Shaping an antibody Fv against Yarrowia lipolytica YALI0C09592p

A loop proline, with several acidic aspartates nearby, marks this site on the Yarrowia lipolytica protein YALI0C09592p. All structures and shifts in binding here are computed, not measured.

Target: MKFSLITTTLVLLTVGSALPAPADNAPYACHKTCGEMILDSRKCASGNSWNRDCLCDPGTPFFDALDPCLQCGAALWNDYGSYLEPPLAFCGFPTKPY

Starting Fv: VH: EVKLLESGPGLVQPSQTLSLTCTVSGFSLTDSYVSWVRQPPGKGLEWIAAISTTGTEYYNSALKSRLSINRDTSKSQVFLKMNSLQTEDTAIYFCTRYKGDDRSDYWGPGTMVTVSS VL: DIQMTQSPPSLSASLGDKVTITCQASQDISFMLAWYQQKPGKAPRQLIRYADTLQLGTPSRFSGSGSGRDFSFSISNVASEDIASYYCLQTLRLMTFGAGTKLEIK

This is the structural model for those sequences.
Amino acid sequence: MKFSLITTTLVLLTVGSALPAPADNAPYACHKTCGEMILDSRKCASGNSWNRDCLCDPGTPFFDALDPCLQCGAALWNDYGSYLEPPLAFCGFPTKPY
Amino acid sequence: EVKLLESGPGLVQPSQTLSLTCTVSGFSLTDSYVSWVRQPPGKGLEWIAAISTTGTEYYNSALKSRLSINRDTSKSQVFLKMNSLQTEDTAIYFCTRYKGDDRSDYWGPGTMVTVSS
Amino acid sequence: DIQMTQSPPSLSASLGDKVTITCQASQDISFMLAWYQQKPGKAPRQLIRYADTLQLGTPSRFSGSGSGRDFSFSISNVASEDIASYYCLQTLRLMTFGAGTKLEIK
């Protein structure tokens, strides 16, 4: 699944970072949801920051992933948190798993 | 030109199912968050459901057990279904489009639904 | 669910007055708040988004402020065309309208 995300978006090649390794004790769906959320934030990159309407608006892919990721992400936050906390803070969203 | 237009049955009986259609033009459903908002006569606005650019469905918690929202992107239509209608469901029902990049919101004119025996 | 407490439920103003409407969220919603105007018999219209950002076509005499839980909406130099009901909407988690404020001109 991870490789299809890399193949589907040339953004992965342009952003330069692989997705974090999964934590052993989180379900696969949580890793997929939070990993896609990281990639969705990179699609909204604008200079050293983000396009607010692309990232933060209701119904964007990043917005849609907020609750699904944060409800399950505590076990994987050591691996995913550094990628997600900055765009979450930019939107004024919660920056930690529930 | 962005337009939204609601269509529905007008008068329905209690316990029946409401089916509403929002027909849109001037934008793609994959580019916009579309919501249903209702307003009982003389009362305030109540958000009831939405469907996101990716097709994710959102529901007002108090109504969720009676609601379904879906869309047909090829026909530019969003559908709302509400089961087990009661007289308290009498309202004007609006569909509305939210997309922040043009700094405008768009609303249909609304359709009146009266639930009465 | 996030509840929005809007005050006052109605107010009466003279032309040229400044009026202020408040909304309080039951939890921190950051800046994810919009203000809507609804004139009698019409669909609502968003005036302000992200608590303080004026939408296209919103006159500069309208303003919004606040973050977190406490938000204000003000109209300076109230005009007769401002006769309407005004609603806040939180957009952080699901969506919740405030109960509304009816503005009348005396």
């Amino acid at each position: 699944m991870k490789f299809s995300l890399i193949t589907t978006t040339l953004v992965l090649l342009t952003v330069g970072s692989a997705l974090p390794a999964p934590a052993d004790n989180a379900p696969y769906a949580c890793h997929k949801t939070c990993g896609e959320m990281i990639l969705d934030s990179r699609k909204c990159a604008s200079g050293n920051s983000w396009n607010r309407d692309c990232l933060c608006d209701p119904g964007t892919p990043f917005f849609d992933a907020l609750d699904p990721c944060l409800q399950c992400g505590a076990a994987l936050w050591n691996d995913y948190g550094s990628y997600l906390e900055p765009p979450l803070a930019f939107c004024g969203f919660p920056t930690k798993p529930y | 030109e962005v337009k939204l237009l609601e269509s529905g049955p007008g008068l329905v009986q209690p316990s029946q199912t409401l089916s509403l259609t929002c027909t849109v033009s001037g934008f793609s459903l994959t580019d916009s968050y579309v919501s249903w908002v209702r307003q009982p006569p003389g009362k305030g606005l109540e958000w009831i459901a939405a469907i996101s650019t990716t097709g994710t469905e959102y529901y007002n918690s108090a109504l969720k057990s009676r609601l379904s929202i879906n869309r047909d992107t090829s026909k530019s239509q969003v559908f709302l279904k509400m089961n087990s209608l009661q007289t308290e469901d009498t309202a004007i029902y609006f569909c509305t489009r939210y997309k922040g990049d043009d700094r405008s919101d768009y609303w249909g004119p609304g359709t009146m639904v009266t639930v009465s025996s | 669910d996030i509840q929005m407490t809007q005050s006052p439920p109605s107010l009466s103003a003279s032309l040229g007055d400044k009026v202020t409407i408040t909304c309080q969220a039951s939890q921190d919603i950051s800046f994810m708040l919009a203000w809507y105007q609804q004139k009698p018999g019409k669909a609502p219209r968003q005036l302000i988004r992200y608590a303080d950002t004026l939408q296209l076509g919103t006159p500069s005499r309208f303003s919004g402020s606040g973050s977190g839980r406490d938000f204000s909406f003000s109209i300076s130099n109230v005009a007769s065309e401002d006769i309407a009901s005004y609603y806040c909407l939180q957009t952080l988690r699901l969506m919740t309208f405030g109960a509304g404020t009816k503005l009348e001109i005396k």

H: and L: mark the binder's heavy and light chains, and unprefixed residues are the target's. Numbering is sequential along each chain. Each trial alters the current lead, initially the starting Fv.

What do H:Thr54Ile and H:Thr56Asp do in CDR-H2, where both threonines hydrogen-bond to Asp64 and H:Thr54 touches Pro61? The variant is predicted to bind far worse and has no reliable pose. Losing both hydroxyls and setting an acid near Asp64 may each contribute.

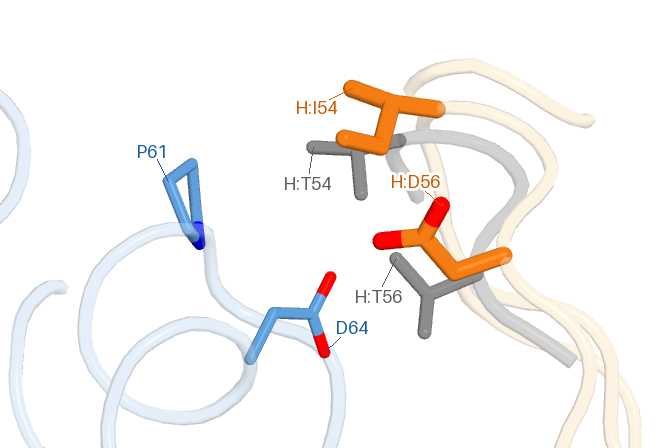
H:Thr54Ile and H:Thr56Asp overlaid on the earlier pose, with old side chains gray, new ones orange, and target Pro61 and Asp64 blue. Throughout, dashed lines are the polar contacts of just the one model drawn; the discussion ignores those that don't recur across predictions.

H:Tyr58 hydrogen-bonds to Asp64, and framework residue L:Arg49 forms a salt bridge with Asp53, so how do H:Tyr58Phe and L:Arg49Ser fare? They underperform in silico. The pose is uncertain, but each removes a group suited to an aspartate.

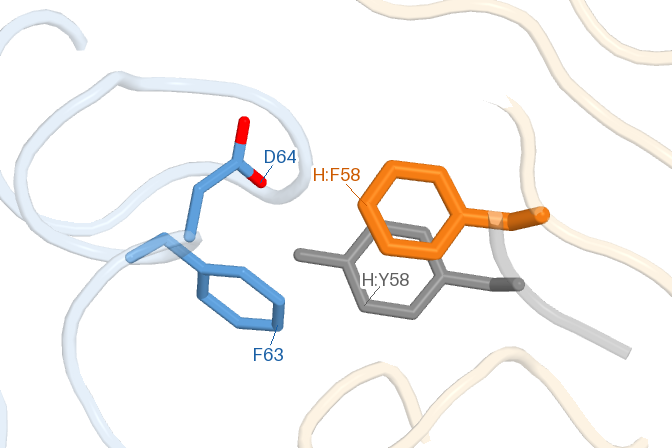
H:Tyr58Phe with Phe63 and Asp64.

What about L:Thr91Met and L:Arg93Phe in CDR-L3, where the threonine touches Pro58 and the arginine pairs with Asp67 and hydrogen-bonds to Tyr98? The modelled interface improves, making this the current lead. L:Met91 rests against Pro58, L:Phe93 finds no lasting partner, and L:Arg49 gains a salt bridge with Asp57. Methionine may cover the proline better, though neither change is isolated.

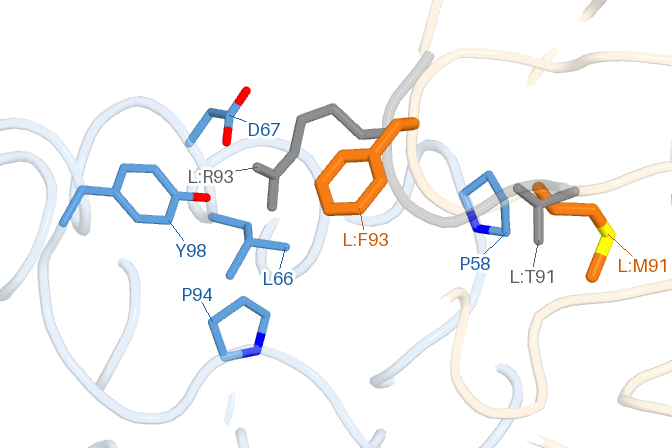
L:Arg93Phe and L:Thr91Met with Pro58, Asp67 and Tyr98.

H:Gly100 in CDR-H3 grazes Asp53, while L:Tyr50 in CDR-L2 lies against Arg52 and hydrogen-bonds to Asp53 and Asp57. What follows from H:Gly100Lys and L:Tyr50Gly? The pair is predicted to be very damaging, with no dependable pose. An added positive charge apparently cannot replace the tyrosine's ring and hydroxyl.

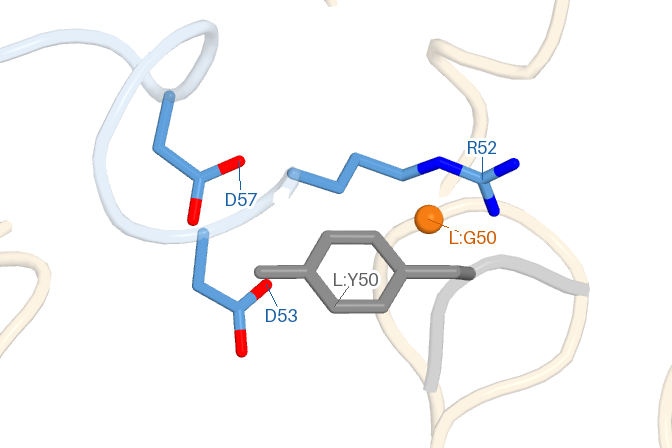
L:Tyr50Gly with Arg52, Asp53 and Asp57.

How does the Fv take H:Tyr33Arg and L:Arg49Gly, replacing a CDR-H1 ring on Pro58 and Gly59 and the salt bridge to Asp57? It underperforms badly in silico and cannot be placed reliably. Arginine may cover the proline poorly, and glycine offers the acid no charge.

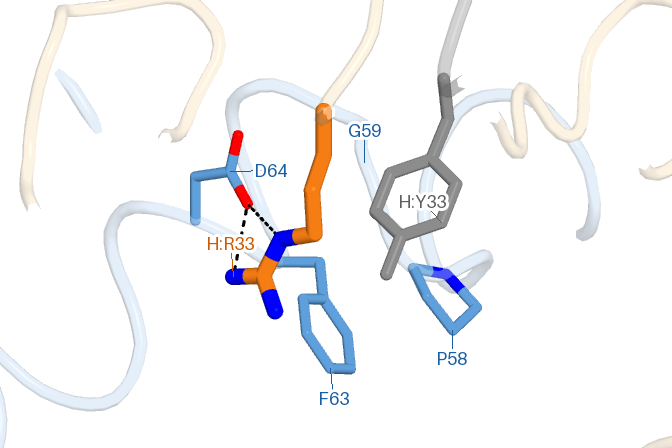
H:Tyr33Arg with Pro58, Gly59, Phe63 and Asp64.

What if L:Arg49Asn, at that same salt bridge, accompanies L:Met95Trp, where methionine touches Pro58? Predicted binding is far worse, and the pose is unresolved. Lost charge or crowding at the proline could be responsible.

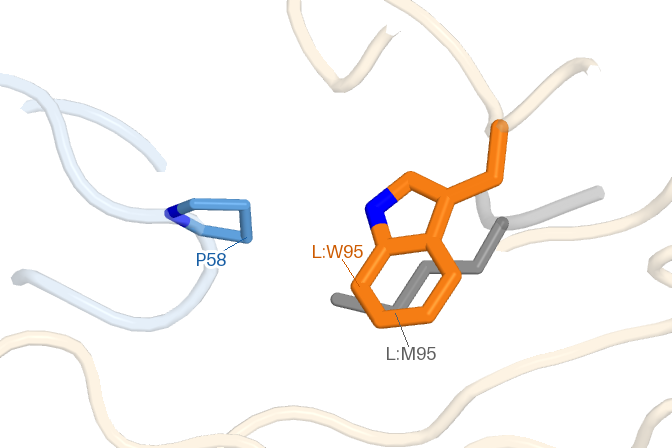
L:Met95Trp with Pro58.

H:Ser32 has no stable contact, whereas H:Tyr98 in CDR-H3 hydrogen-bonds to Asp53 and leans on Asp57. How do H:Ser32Ala and H:Tyr98Met compare? The modelled interface deteriorates sharply, leaving no trustworthy pose. Losing the tyrosine seems the likelier cause, since it made the contacts.

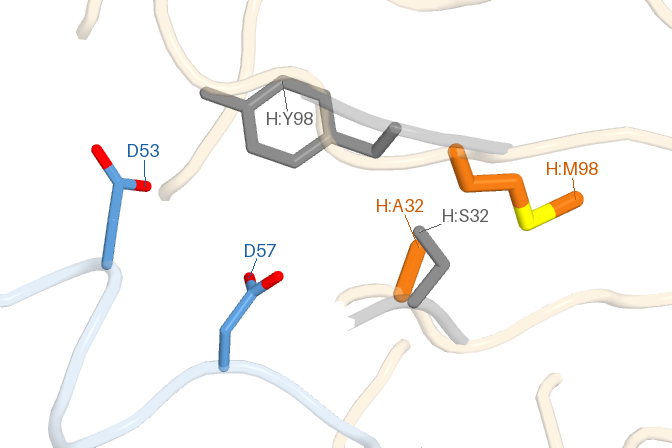
H:Tyr98Met and H:Ser32Ala overlaid on the earlier pose, with Asp53 and Asp57.

What comes of H:Thr54Ile, where threonine meets Pro61 and Asp64, with L:Ser30Thr in CDR-L1, where serine touches Gly92 and hydrogen-bonds to the Cys91 backbone? They are predicted to be severely damaging. The pose is unclear, but isoleucine's inability to hydrogen-bond to Asp64 may matter.

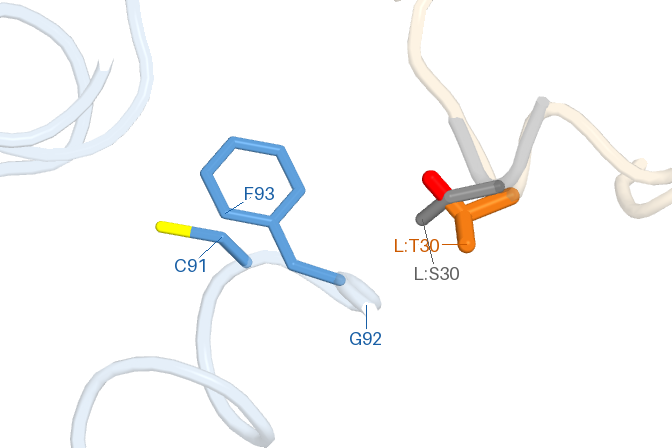
L:Ser30Thr overlaid on the earlier pose, with Cys91, Gly92 and Phe93.

How do H:Thr54Leu and H:Tyr58Leu fare in place of two hydrogen-bond partners of Asp64? This design is predicted to bind worse. H:Leu54 merely rests against Asp64, H:Leu58 makes no lasting contact, and H:Thr53 loses its backbone-to-backbone bond with Gly59. Hydrocarbon probably suits this acid less than hydroxyls do.

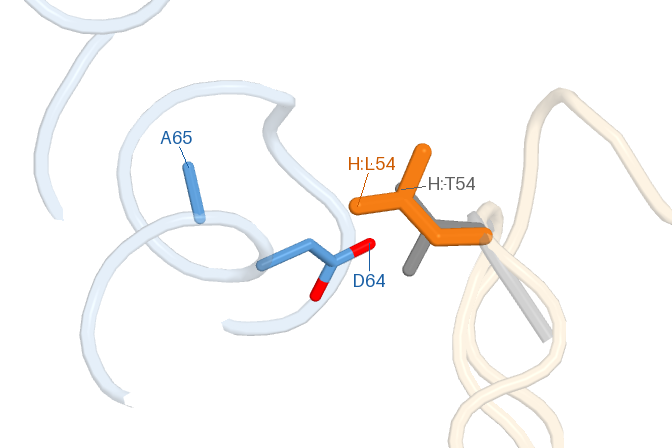
H:Thr54Leu with Asp64 and Ala65, the old binder overlaid on the new pose.

With H:Tyr33 on Pro58 and Gly59, and H:Tyr98 on Asp53 and Asp57, what do H:Tyr33His and H:Tyr98Lys bring? They underperform heavily in silico, without a credible pose. Broad rings may matter more here than positive charge.

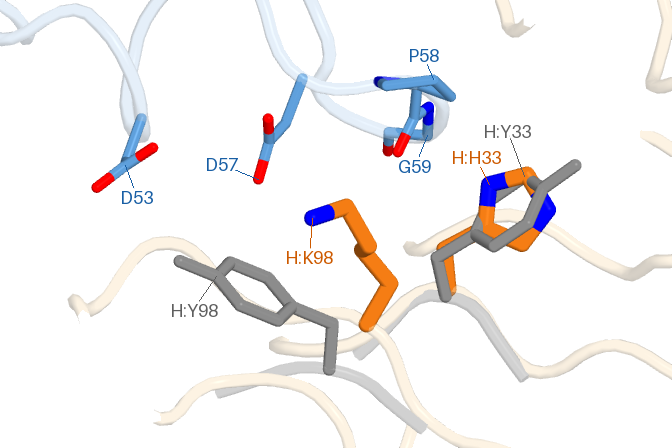
H:Tyr33His and H:Tyr98Lys with Asp53, Asp57, Pro58 and Gly59.

H:Ser52 touches Gly59 and hydrogen-bonds to Asp64, while L:Met32 in CDR-L1 lies against Pro58 and Phe93. What happens with H:Ser52Thr and L:Met32Arg? They are predicted to be advantageous and are carried forward. The pose shifts, with H:Thr52 against Asp64 and the H:Thr53 backbone bonding to Asp64 instead of Gly59. L:Arg32 hydrogen-bonds to the backbones of Cys56 and Cys91 and touches Phe63, Gly92 and Phe93. Arginine plausibly fits because it can reach carbonyls while lying along rings, though H:Thr52 may share the credit.

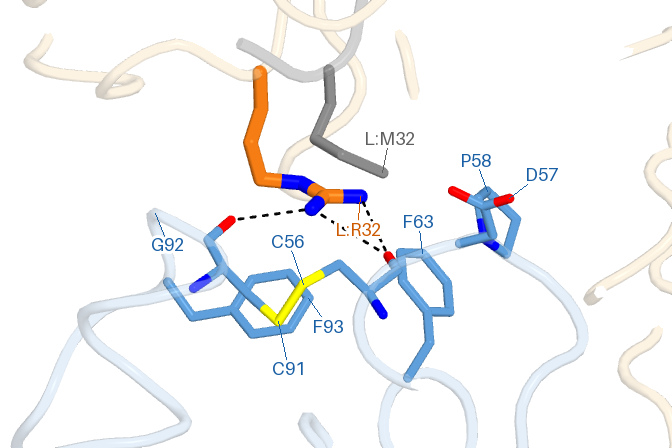
L:Met32Arg with Cys56, Phe63, Cys91 and Phe93.

What if L:Arg32Asn replaces that arginine between the cysteines, alongside L:Ile29Gly, where isoleucine only brushes Gly92? The modelled interface deteriorates greatly. L:Asn32 bonds to the Cys91 and Gly92 backbones but misses Cys56 and both phenylalanines. It is probably too short, and glycine may loosen the loop.

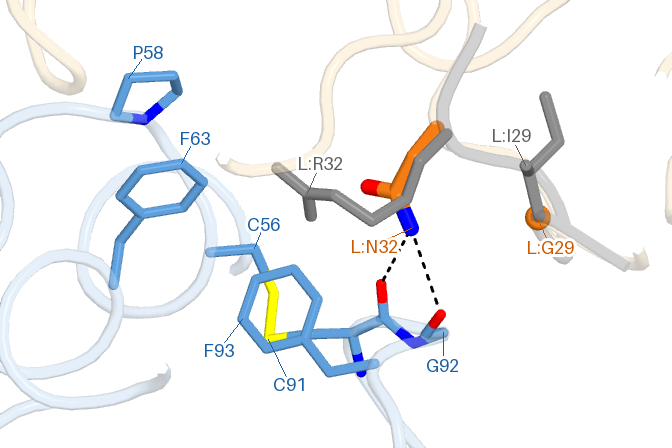
L:Arg32Asn and L:Ile29Gly with Cys56, Cys91 and Gly92.

L:Ser30 touches Gly92, and L:Tyr50 now hydrogen-bonds to Asp57 and the backbones of Cys56 and Asp57. How do L:Ser30Thr and L:Tyr50Phe perform? The variant is predicted to bind worse. L:Thr30 gains a bond to the Gly92 backbone, while L:Phe50 stays against Arg52 and Cys56 without hydrogen bonds, suggesting that the tyrosine hydroxyl matters.

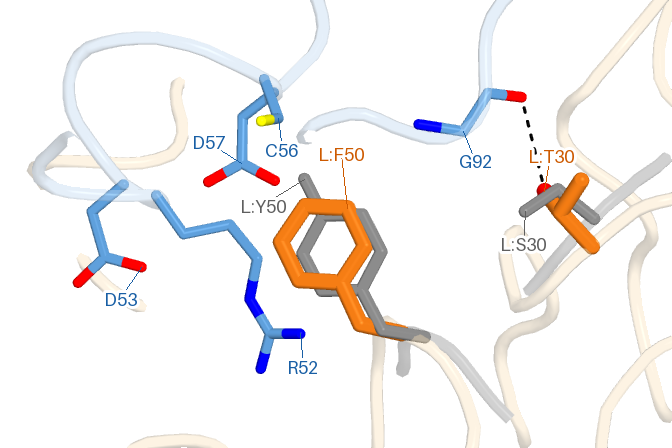
L:Tyr50Phe and L:Ser30Thr with Arg52, Cys56, Asp57 and Gly92.

What of L:Arg32Leu and L:Phe93Met, given that the arginine links the cysteine backbones and L:Phe93 now touches Leu66, Pro94 and Tyr98? They underperform by a wide margin in silico, and no convincing pose emerges. One possible cause is that leucine cannot donate the arginine's hydrogen bonds.

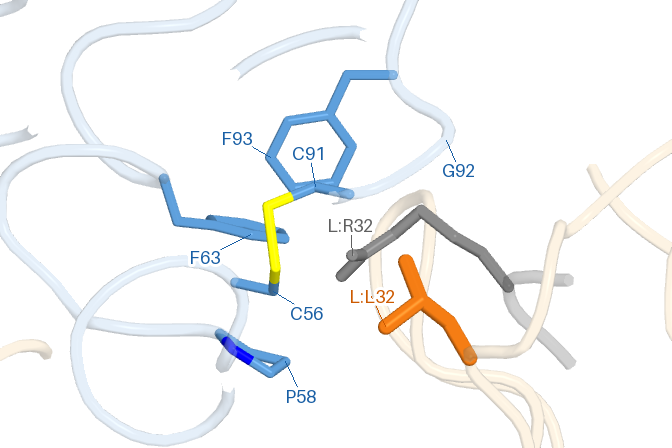
L:Arg32Leu with Cys56, Phe63, Cys91 and Phe93.

H:Val34 has no regular target contact, unlike L:Phe93 on Leu66, Pro94 and Tyr98. Where do H:Val34Ile and L:Phe93Arg take the design? It outperforms in silico and becomes the current lead. The restored arginine forms a salt bridge with Asp67 and hydrogen-bonds to Tyr98, and H:Tyr58 gains a bond to Asp67. Charge pairing probably helps in this pose, although H:Ile34, still without a contact, could act indirectly.

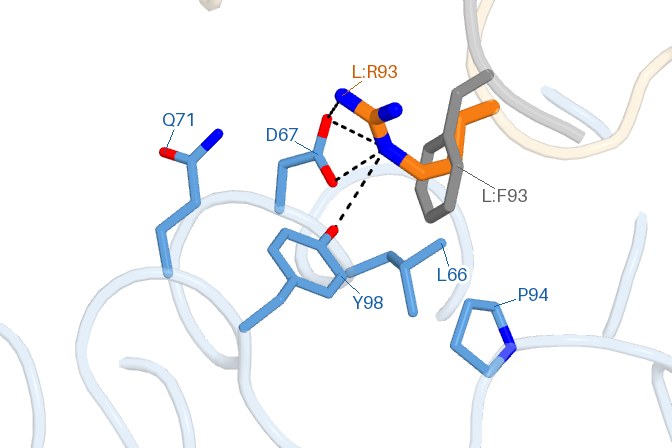
L:Phe93Arg with Leu66, Asp67, Pro94 and Tyr98.

How do H:Tyr58His and H:Tyr98Phe fare, when the first tyrosine hydrogen-bonds to Asp67 and the second covers Asp57 and Pro58? The modelled interface deteriorates. H:His58 scarcely reaches Asp67, and H:Phe98 keeps only Pro58. Tyrosine's length and polar tip seem better matched to these acids.

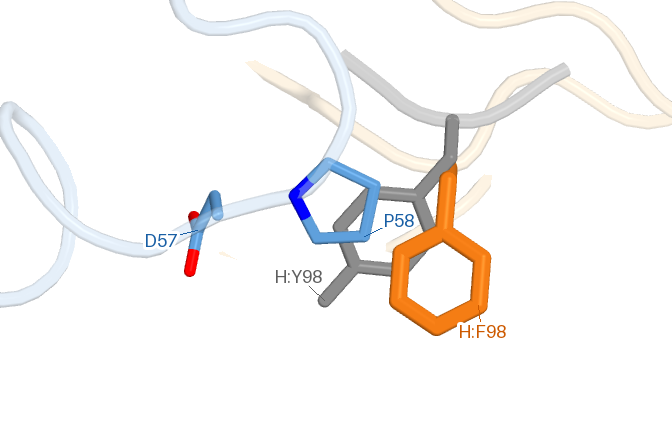
H:Tyr98Phe with Asp57 and Pro58.

What results from H:Ser32Ala, at a position without stable contacts, and H:Gly100Ser, where glycine skims Asp53 and Asp57? They are predicted to be tolerated, with binding about unchanged, so the current lead stays. H:Ser100 hydrogen-bonds to Asp57, perhaps offset by H:Tyr98 leaving Pro58 and L:Arg49 losing Asp53.

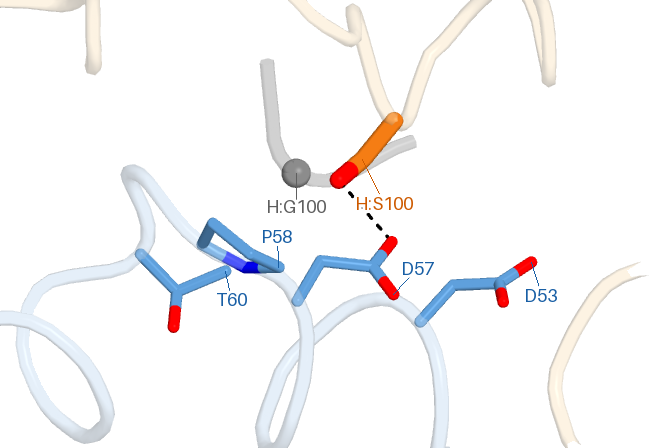
H:Gly100Ser with Asp53, Asp57 and Pro58.

What do H:Tyr58Asp and L:Arg32Phe do, replacing hydrogen-bond partners of Asp67 and the cysteine backbones? Predicted binding is much worse, with no settled pose. Aspartate may repel Asp67, and phenylalanine offers the carbonyls no donor.

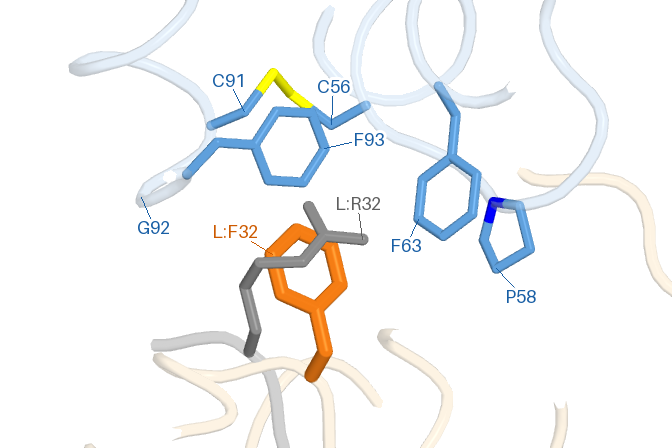
L:Arg32Phe with Cys56, Phe63, Cys91 and Phe93.

The best design overall carries H:Val34Ile, H:Ser52Thr, L:Met32Arg and L:Thr91Met. Its interface is modelled with confidence, and it is predicted to bind far better than the starting Fv.

Final Fv: VH: EVKLLESGPGLVQPSQTLSLTCTVSGFSLTDSYISWVRQPPGKGLEWIAAITTTGTEYYNSALKSRLSINRDTSKSQVFLKMNSLQTEDTAIYFCTRYKGDDRSDYWGPGTMVTVSS VL: DIQMTQSPPSLSASLGDKVTITCQASQDISFRLAWYQQKPGKAPRQLIRYADTLQLGTPSRFSGSGSGRDFSFSISNVASEDIASYYCLQMLRLMTFGAGTKLEIK

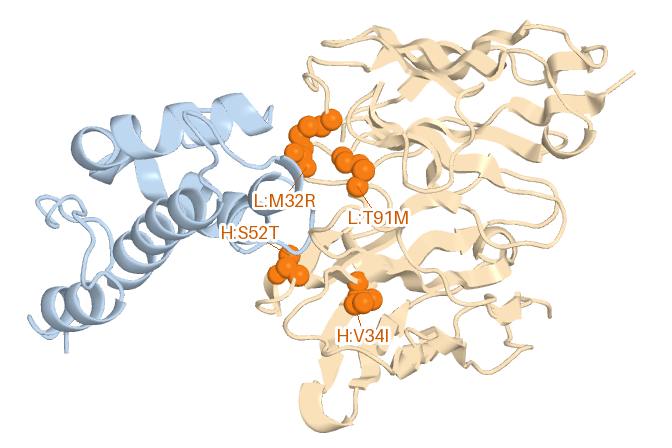
The whole final complex, with the target pale blue, the binder pale orange and side chains that differ from the start as orange spheres.

The predictions favor surrounding Pro58 with tyrosines at H:33 and H:98 and flexible methionines at L:91 and L:95. They favor arginine at L:32, spanning the Cys56 and Cys91 backbones, and tyrosine at L:50, bonding to Cys56 and Asp57. For the other acids they favor arginine at L:49 near Asp53, small hydroxyl residues in CDR-H2 near Asp64, and H:Tyr58 near Asp67, joined in the final pose by L:Arg93.

Because the changes came in pairs, these individual preferences remain inferences. The predictions weigh against adding acids near Asp64 or Asp67, replacing the contacting tyrosines, and placing hydrocarbon side chains at H:54, tryptophan at L:95, or shorter, uncharged residues at L:32 and L:49.